An antibody Fv against chloroplast ribosomal protein L18 from Micromonas

Target, Micromonas chloroplast ribosomal protein L18: MSASVKTIGRGEQLHHLLVFFSNRAVYAQVLRKVDSHIVAAASTTEKVLRATLTNLGNEDAAASVGRVVAERSIAAGIHVVHFNRPKGKRFHGKLRTLIDNMRDAGLPLK

Starting Fv, with VH and VL each numbered sequentially: VH: EVQLQQSGPELVKPGASVKISCKTSGYTSKISATYWVKQSLGKSLEWIGGNYSLLGESTYKQFFKGKATLTVDKSSSTAYMELRSLTSEDSAVYYCARPSSRRGHIMEFWGQGTSVTVSS VL: DIVMTQSQKFMSTSVGDRVSVTCKSSQNIYDYVAWYQQKPGQSPKALIYSASTRASGVPDHFTGSGSGTDFTLTISNVQSADLAEYFCQQYYQPPYTFGGGTKLEIK

The two are predicted to dock like this:
């Protein structure tokens, strides 16, 4: 019985950014919060990104992934993405670079 | 100063195609989007779609799928819209537009418009 | 598709007056509304985005308000240069639809 579950037809769709780094790859996903559906993604495993990068896991790679995932998000009608920063951590390094490039490509983060 | 310069007016016959250009100068934003809008005489503005030039991807309002093709030549900073199989209902002024910094959906900079007249 | 309705097609006013142009959306679009001014023979010009934020270079006698489904563009101290058609647009979800327009005439 789910009588406590209400139709929430008027809530703004929230989207979350997930970012994964390794020494050899950068991966970003934008998920719709309500069902975790991936609505946009980008990674250095894609041929188009690999063709322009000499290192797939550095800050240049993070910048490219940030721009691409932002463009794909904008094309899908996404206005803003949310990113849960671990407590006590500031954006720096590859994460900061990815996020700054998403913002510069026209997709705000909150 | 940002300027979007569109190609000149077109007078064409039914069934023909036209290709409208939109050249950007002075644009400092890293946003890759170019949007296109139709305005028929005495009617409202109608969003056609957008081209996202970083990967060459385009989105369209459903009605314009198959009617319009949006492309970008990055080397010349020129966006294009091709309209095919023209009818009198395609007679309109067509605008390109681009967003300002950090807000990828907002149509802040507009071209001067391109008049397309389809005569029988 | 989200329908944007501007119920007033024409408005007549005088220099120095205050006028309000209204726009209704067919569903909640939060504050994802822009307003455009189109003077005769010109391309549209962005006035307002995010329902109430003025675009760069727009005079402060243009103000936007509203959220949800009901939106208003207010023009205070109307000037002869404000002769134009005014359009609302939603950018909440594609396709990014426009209202039908409101033509402002100045006596």

All structures and effects of sequence changes described here were predicted computationally rather than measured.

Following VL p.Tyr30Leu + p.Tyr91Arg, the Fv was predicted to bind more weakly than the starting design. VL Tyr30 had hydrogen-bonded to the target backbone from Arg10 to Glu12, while VL Tyr91 had held target His79 through packing and a backbone hydrogen bond. The variant docked differently, with Leu30 grazing target Arg85 and Arg91 salt-bridging target Asp104. Neither swap could be blamed alone.

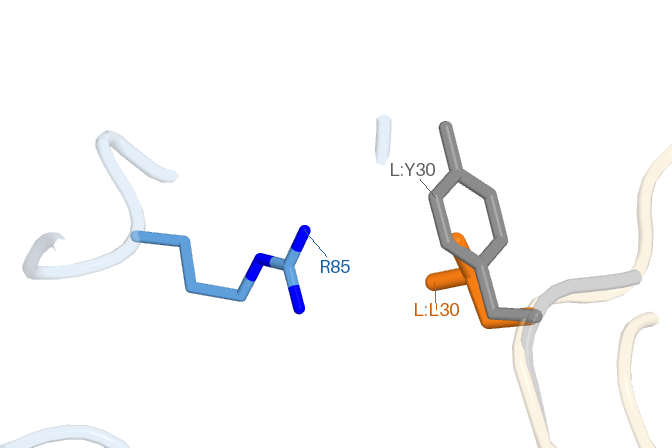
VL p.Tyr30Leu near target Arg85, with the old binder overlaid on the new pose, the old side chain gray, the new one orange and target residues blue. In every panel, a dashed line is a polar contact in that particular model; a bond that most other predictions lack is treated as absent in the text.

When VH p.Ile31Leu + VL p.Tyr96Gln went into the starting design, predicted affinity fell sharply. VH Ile31 had rested on target Ala105 and Gly106, whereas leucine lay against Arg67 and Ala105. VL Gln96 lost the tyrosine's faint touch on target Ile74 and Gly77. VH Tyr52 also left target Ile74, and VH Leu55 lost its backbone hydrogen bond to target Glu71, suggesting a disturbance that spread to CDR-H2.

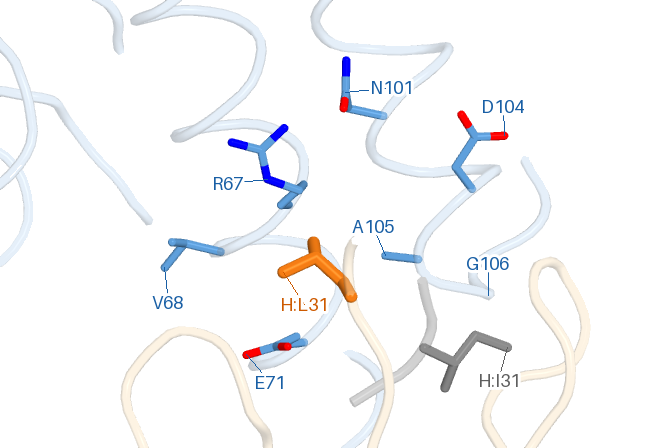
VH p.Ile31Leu among target residues including Arg67, Ala105 and Gly106.

VH p.Tyr35Met made the modelled binding far worse. The tyrosine had only brushed target Ile74, and methionine found no stable partner. VH Tyr52 again came off Ile74, although VL Tyr30 picked up target Arg10. So small a direct contact hardly explained the loss; perhaps the ring supported the neighbouring loops.

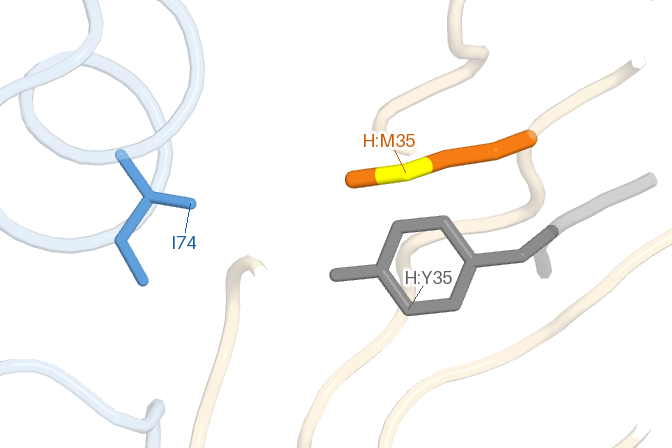
VH p.Tyr35Met beside target Ile74.

According to the model, VL p.Tyr91Arg + p.Tyr96Leu probably impaired recognition severely. The tyrosines had met target His79 and, faintly, Ile74 and Gly77. The variant could not be placed reliably, so there were no new contacts to interpret, and the starting design remained the current lead.

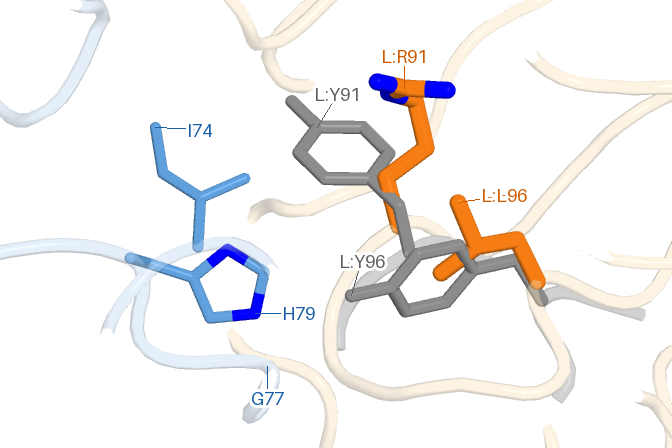
VL p.Tyr91Arg + p.Tyr96Leu overlaid on the earlier pose, with target Ile74, Gly77 and His79.

The Fv was next modified by VH p.Ala33Ile, and its predicted affinity rose. Alanine had made no lasting contact, but isoleucine reached Glu71 and Ile74 on the target helix. The larger hydrophobic side chain probably filled unused space, outweighing the loss of the VH Ser32 hydrogen bond to Glu71 and of VH Tyr52 packing on Ile74. This variant became the current lead.

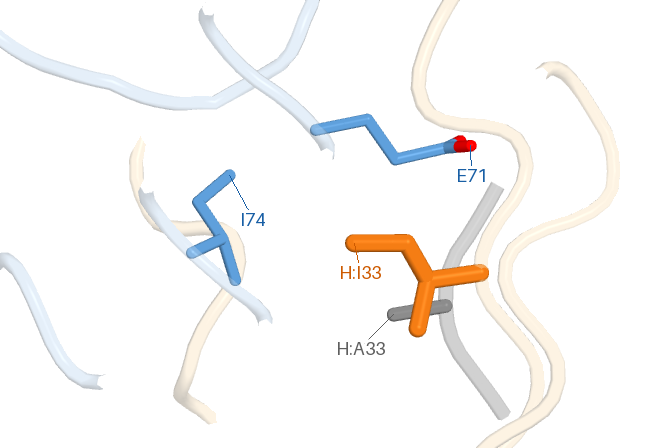
VH p.Ala33Ile with target Glu71 and Ile74.

After VL p.Tyr30Lys, binding was expected to be weaker than in the current lead. Tyrosine had lain against target Gly11 and Glu12 and hydrogen-bonded to their backbone. Lysine packed against Glu12 and formed a salt bridge with it, but gave up Gly11. A charge pair on a loop, probably competing with water, apparently could not replace that fit.

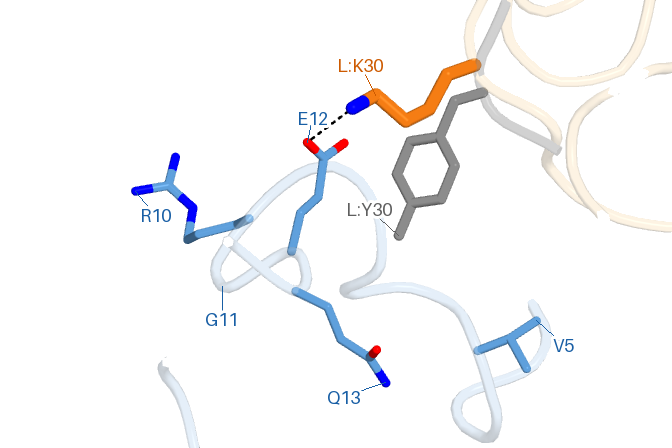
VL p.Tyr30Lys with target Val5 and Arg10 to Gln13.

Putting VH p.Ile31Gly + p.Ser32Ala into the current lead lowered its computed affinity. Glycine merely skimmed target Asp104 and Ala105, where isoleucine had covered Ala105 and Gly106; VH position 32 stayed marginal to target Glu71. VH Ser29 and Lys30 gained hydrogen bonds to the Asp104 backbone, but Lys30 lost its salt bridge there, and VL Tyr30 let go of target Glu12. Lost hydrophobic packing was a plausible cause, though neither swap was tested alone.

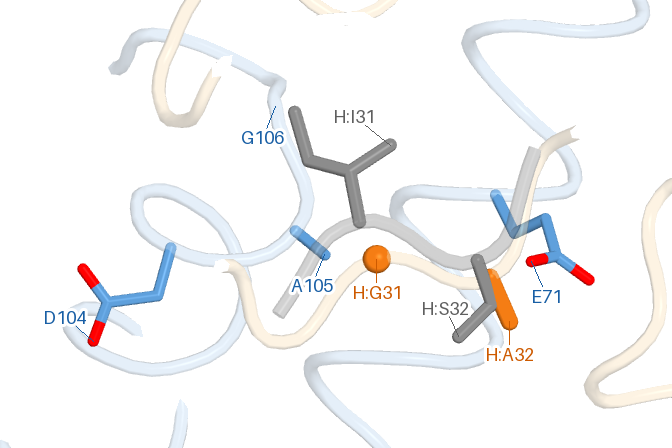
VH p.Ile31Gly + p.Ser32Ala with target Glu71, Asp104, Ala105 and Gly106.

VH p.Leu55Asp made the Fv a far worse binder in the prediction. Leucine had sat against target Val68 and Arg72, its backbone hydrogen-bonded to Glu71. No trustworthy pose emerged with aspartate. It likely removed useful nonpolar surface while bringing a negative charge close to the Glu71 carboxylate.

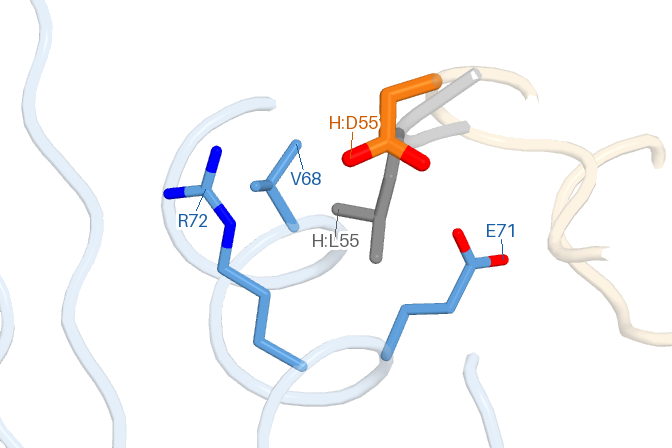
VH p.Leu55Asp overlaid on the earlier pose, with target Val68, Glu71 and Arg72.

By the model's account, VL p.Tyr32Arg probably did great harm to recognition. Tyrosine had hydrogen-bonded to target Glu12 and packed against Glu12 and His79. Arginine salt-bridged Glu12 and both touched and hydrogen-bonded to His79, which did not explain the drop. The cost may have been indirect, since VH His105 left target Gly77 and moved its hydrogen bond from the backbone of Ile78 to that of Ile74.

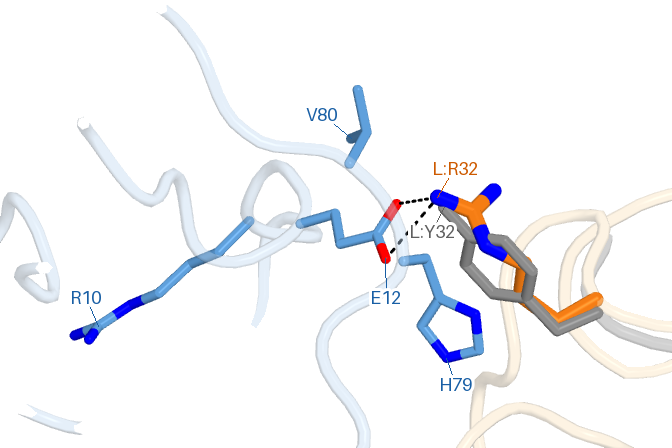
VL p.Tyr32Arg with target Arg10, Glu12, His79 and Val80.

The current lead was then altered through VH p.His105Val + VL p.Tyr30Trp, and its predicted affinity fell steeply. VH His105 had spanned target Ile74, Gly77 and His79 and hydrogen-bonded to the Ile78 backbone; valine retained only His79. VL Trp30 kept target Gly11 but lost Glu12 and the backbone hydrogen bonds. Either swap could have been costly, and a salt bridge gained between VH Arg102 and target Asp104 did not compensate.

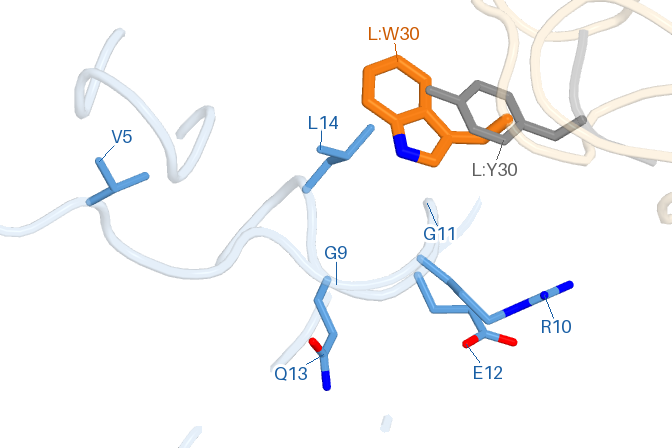
VL p.Tyr30Trp with target Val5 and Gly9 to Leu14.

Following VL p.Tyr30Val, the Fv was predicted to bind about as strongly as before. Valine lost the tyrosine's hydrogen bonds yet still lay against target Gly11 and Glu12. Leucine, lysine and tryptophan had each lost one or both residues, so covering the pair may have mattered more than the hydroxyl. The swap was not carried forward.

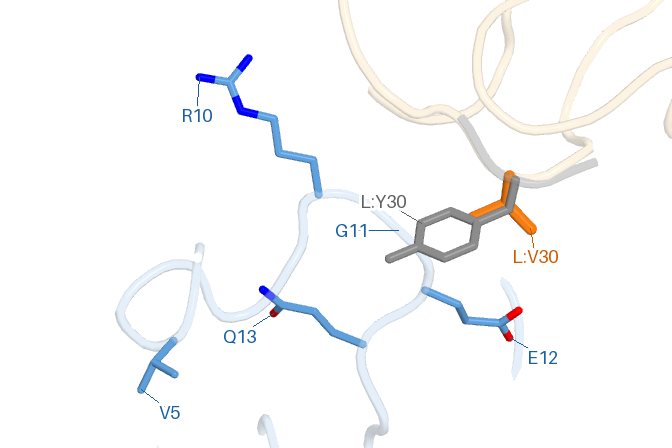
VL p.Tyr30Val with target Val5 and Arg10 to Gln13.

When VL p.Tyr91Thr was introduced, modelled affinity fell. Threonine preserved the backbone hydrogen bond to target His79 but not the ring's packing against it. VL Tyr92 lost its own backbone bond to His79, and nearby VL tyrosines shifted their contacts toward target Gly9 and Gln13. The ring probably helped to seat these light-chain loops.

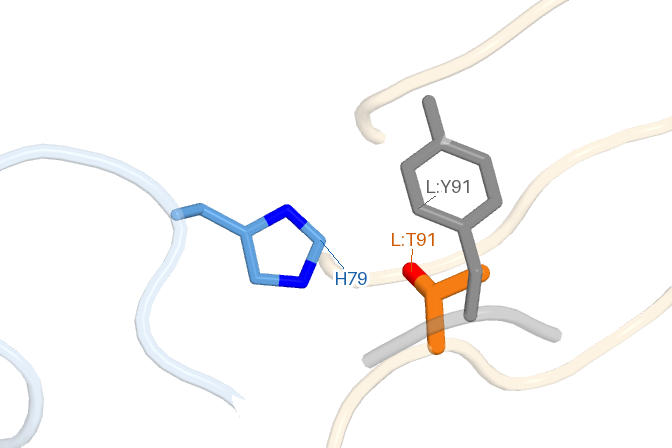
VL p.Tyr91Thr beside target His79.

VH p.Leu55Ile + VL p.Pro94Tyr made the predicted binding better. VH Ile55 kept the backbone hydrogen bond to target Glu71 and the contact with Arg72, while trading packing on Val68 for Glu71. VL Pro94 had met only target Gly77; tyrosine added Ala75 and a hydrogen bond to the Ile74 backbone, chemistry well suited to the exposed carbonyls at a helix end. VH Tyr52 regained Ile74, and VH Arg102 packed against target Arg103 and paired with Asp104. The credit could not be divided, and both swaps entered the current lead.

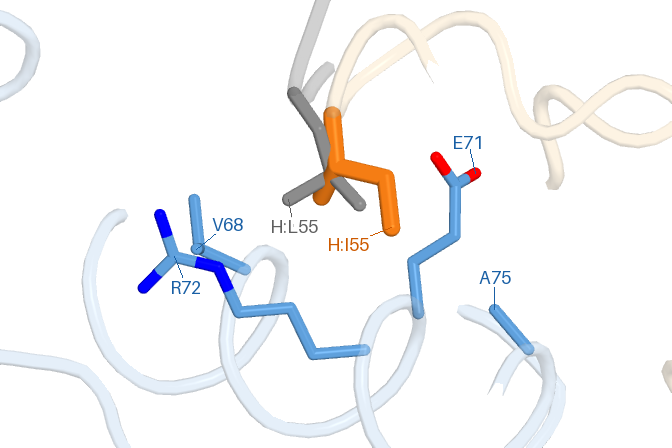
VH p.Leu55Ile with target Val68, Glu71, Arg72 and Ala75.

In the model, VH p.Ile55Leu + VL p.Tyr91Lys probably left recognition much poorer than in the current lead. The original residues had made backbone hydrogen bonds to target Glu71 and His79, respectively, and the variant had no dependable pose. Because leucine had been accommodated at VH 55 earlier, lysine was the likelier culprit, though it was not isolated.

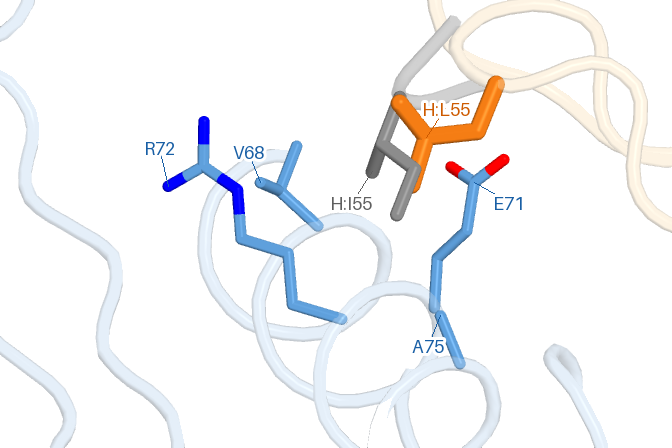
VH p.Ile55Leu with target Val68, Glu71, Arg72 and Ala75.

The Fv was modified through VL p.Tyr32Arg + p.Tyr91Gly, and its computed affinity dropped heavily. VL Tyr32 had leaned on target His79, whereas arginine only grazed Glu12, His79 and Val80. VL Gly91 kept the backbone hydrogen bond to His79, but the pose shifted and VH Lys30 lost its packing on target Asp104. That backbone bond seemed insufficient without the aromatic side chains around it.

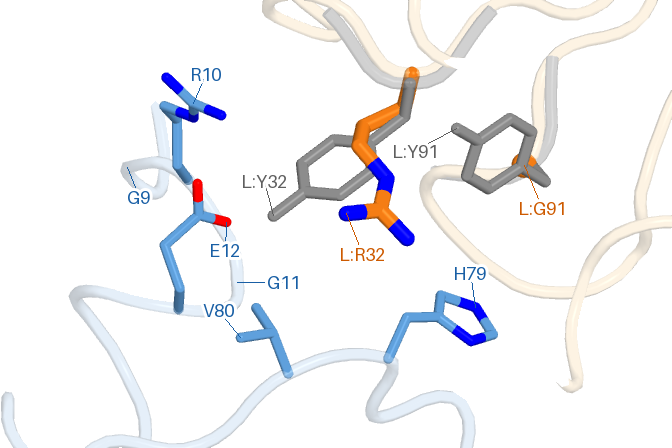
VL p.Tyr32Arg + p.Tyr91Gly with target Gly9 to Glu12, His79 and Val80.

The best design overall carried VH p.Ala33Ile + VH p.Leu55Ile + VL p.Pro94Tyr. Its interface was modelled with confidence, and it was predicted to bind far better than the starting Fv.

Its sequence: VH: EVQLQQSGPELVKPGASVKISCKTSGYTSKISITYWVKQSLGKSLEWIGGNYSLIGESTYKQFFKGKATLTVDKSSSTAYMELRSLTSEDSAVYYCARPSSRRGHIMEFWGQGTSVTVSS VL: DIVMTQSQKFMSTSVGDRVSVTCKSSQNIYDYVAWYQQKPGQSPKALIYSASTRASGVPDHFTGSGSGTDFTLTISNVQSADLAEYFCQQYYQYPYTFGGGTKLEIK

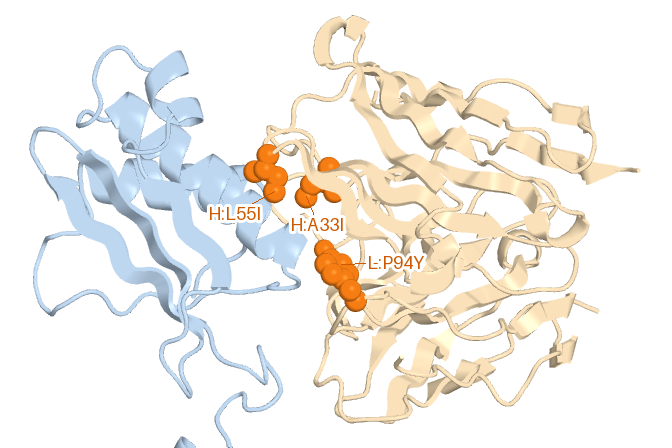
The whole final complex, with the target pale blue, the binder pale orange and side chains that differ from the start as orange spheres.

Taken together, the predictions favored hydrophobic and aromatic cover along the target helix from Arg67 to Ala75. That meant isoleucine at VH 33, VH Tyr52 and Leu54 alongside, and a branched aliphatic residue at VH 55, with the CDR-H2 backbone bonded to target Glu71. Tyrosine at VL 94, favored together with VH Ile55, reached the helix end. Around target His79 the predictions preferred rings, namely VH His105, VL Tyr32 and VL Tyr91, while VH Lys30, Ile31, Arg102 and Gly104 held the target stretch from Arg103 to Gly106. VL 30 accepted tyrosine or valine, and VH Tyr35 was worth keeping despite little direct contact. The predictions disfavored aspartate at VH 55, smaller residues at VL 91, and every variant with a positive charge at VL 30, 32 or 91, even when it formed a new salt bridge.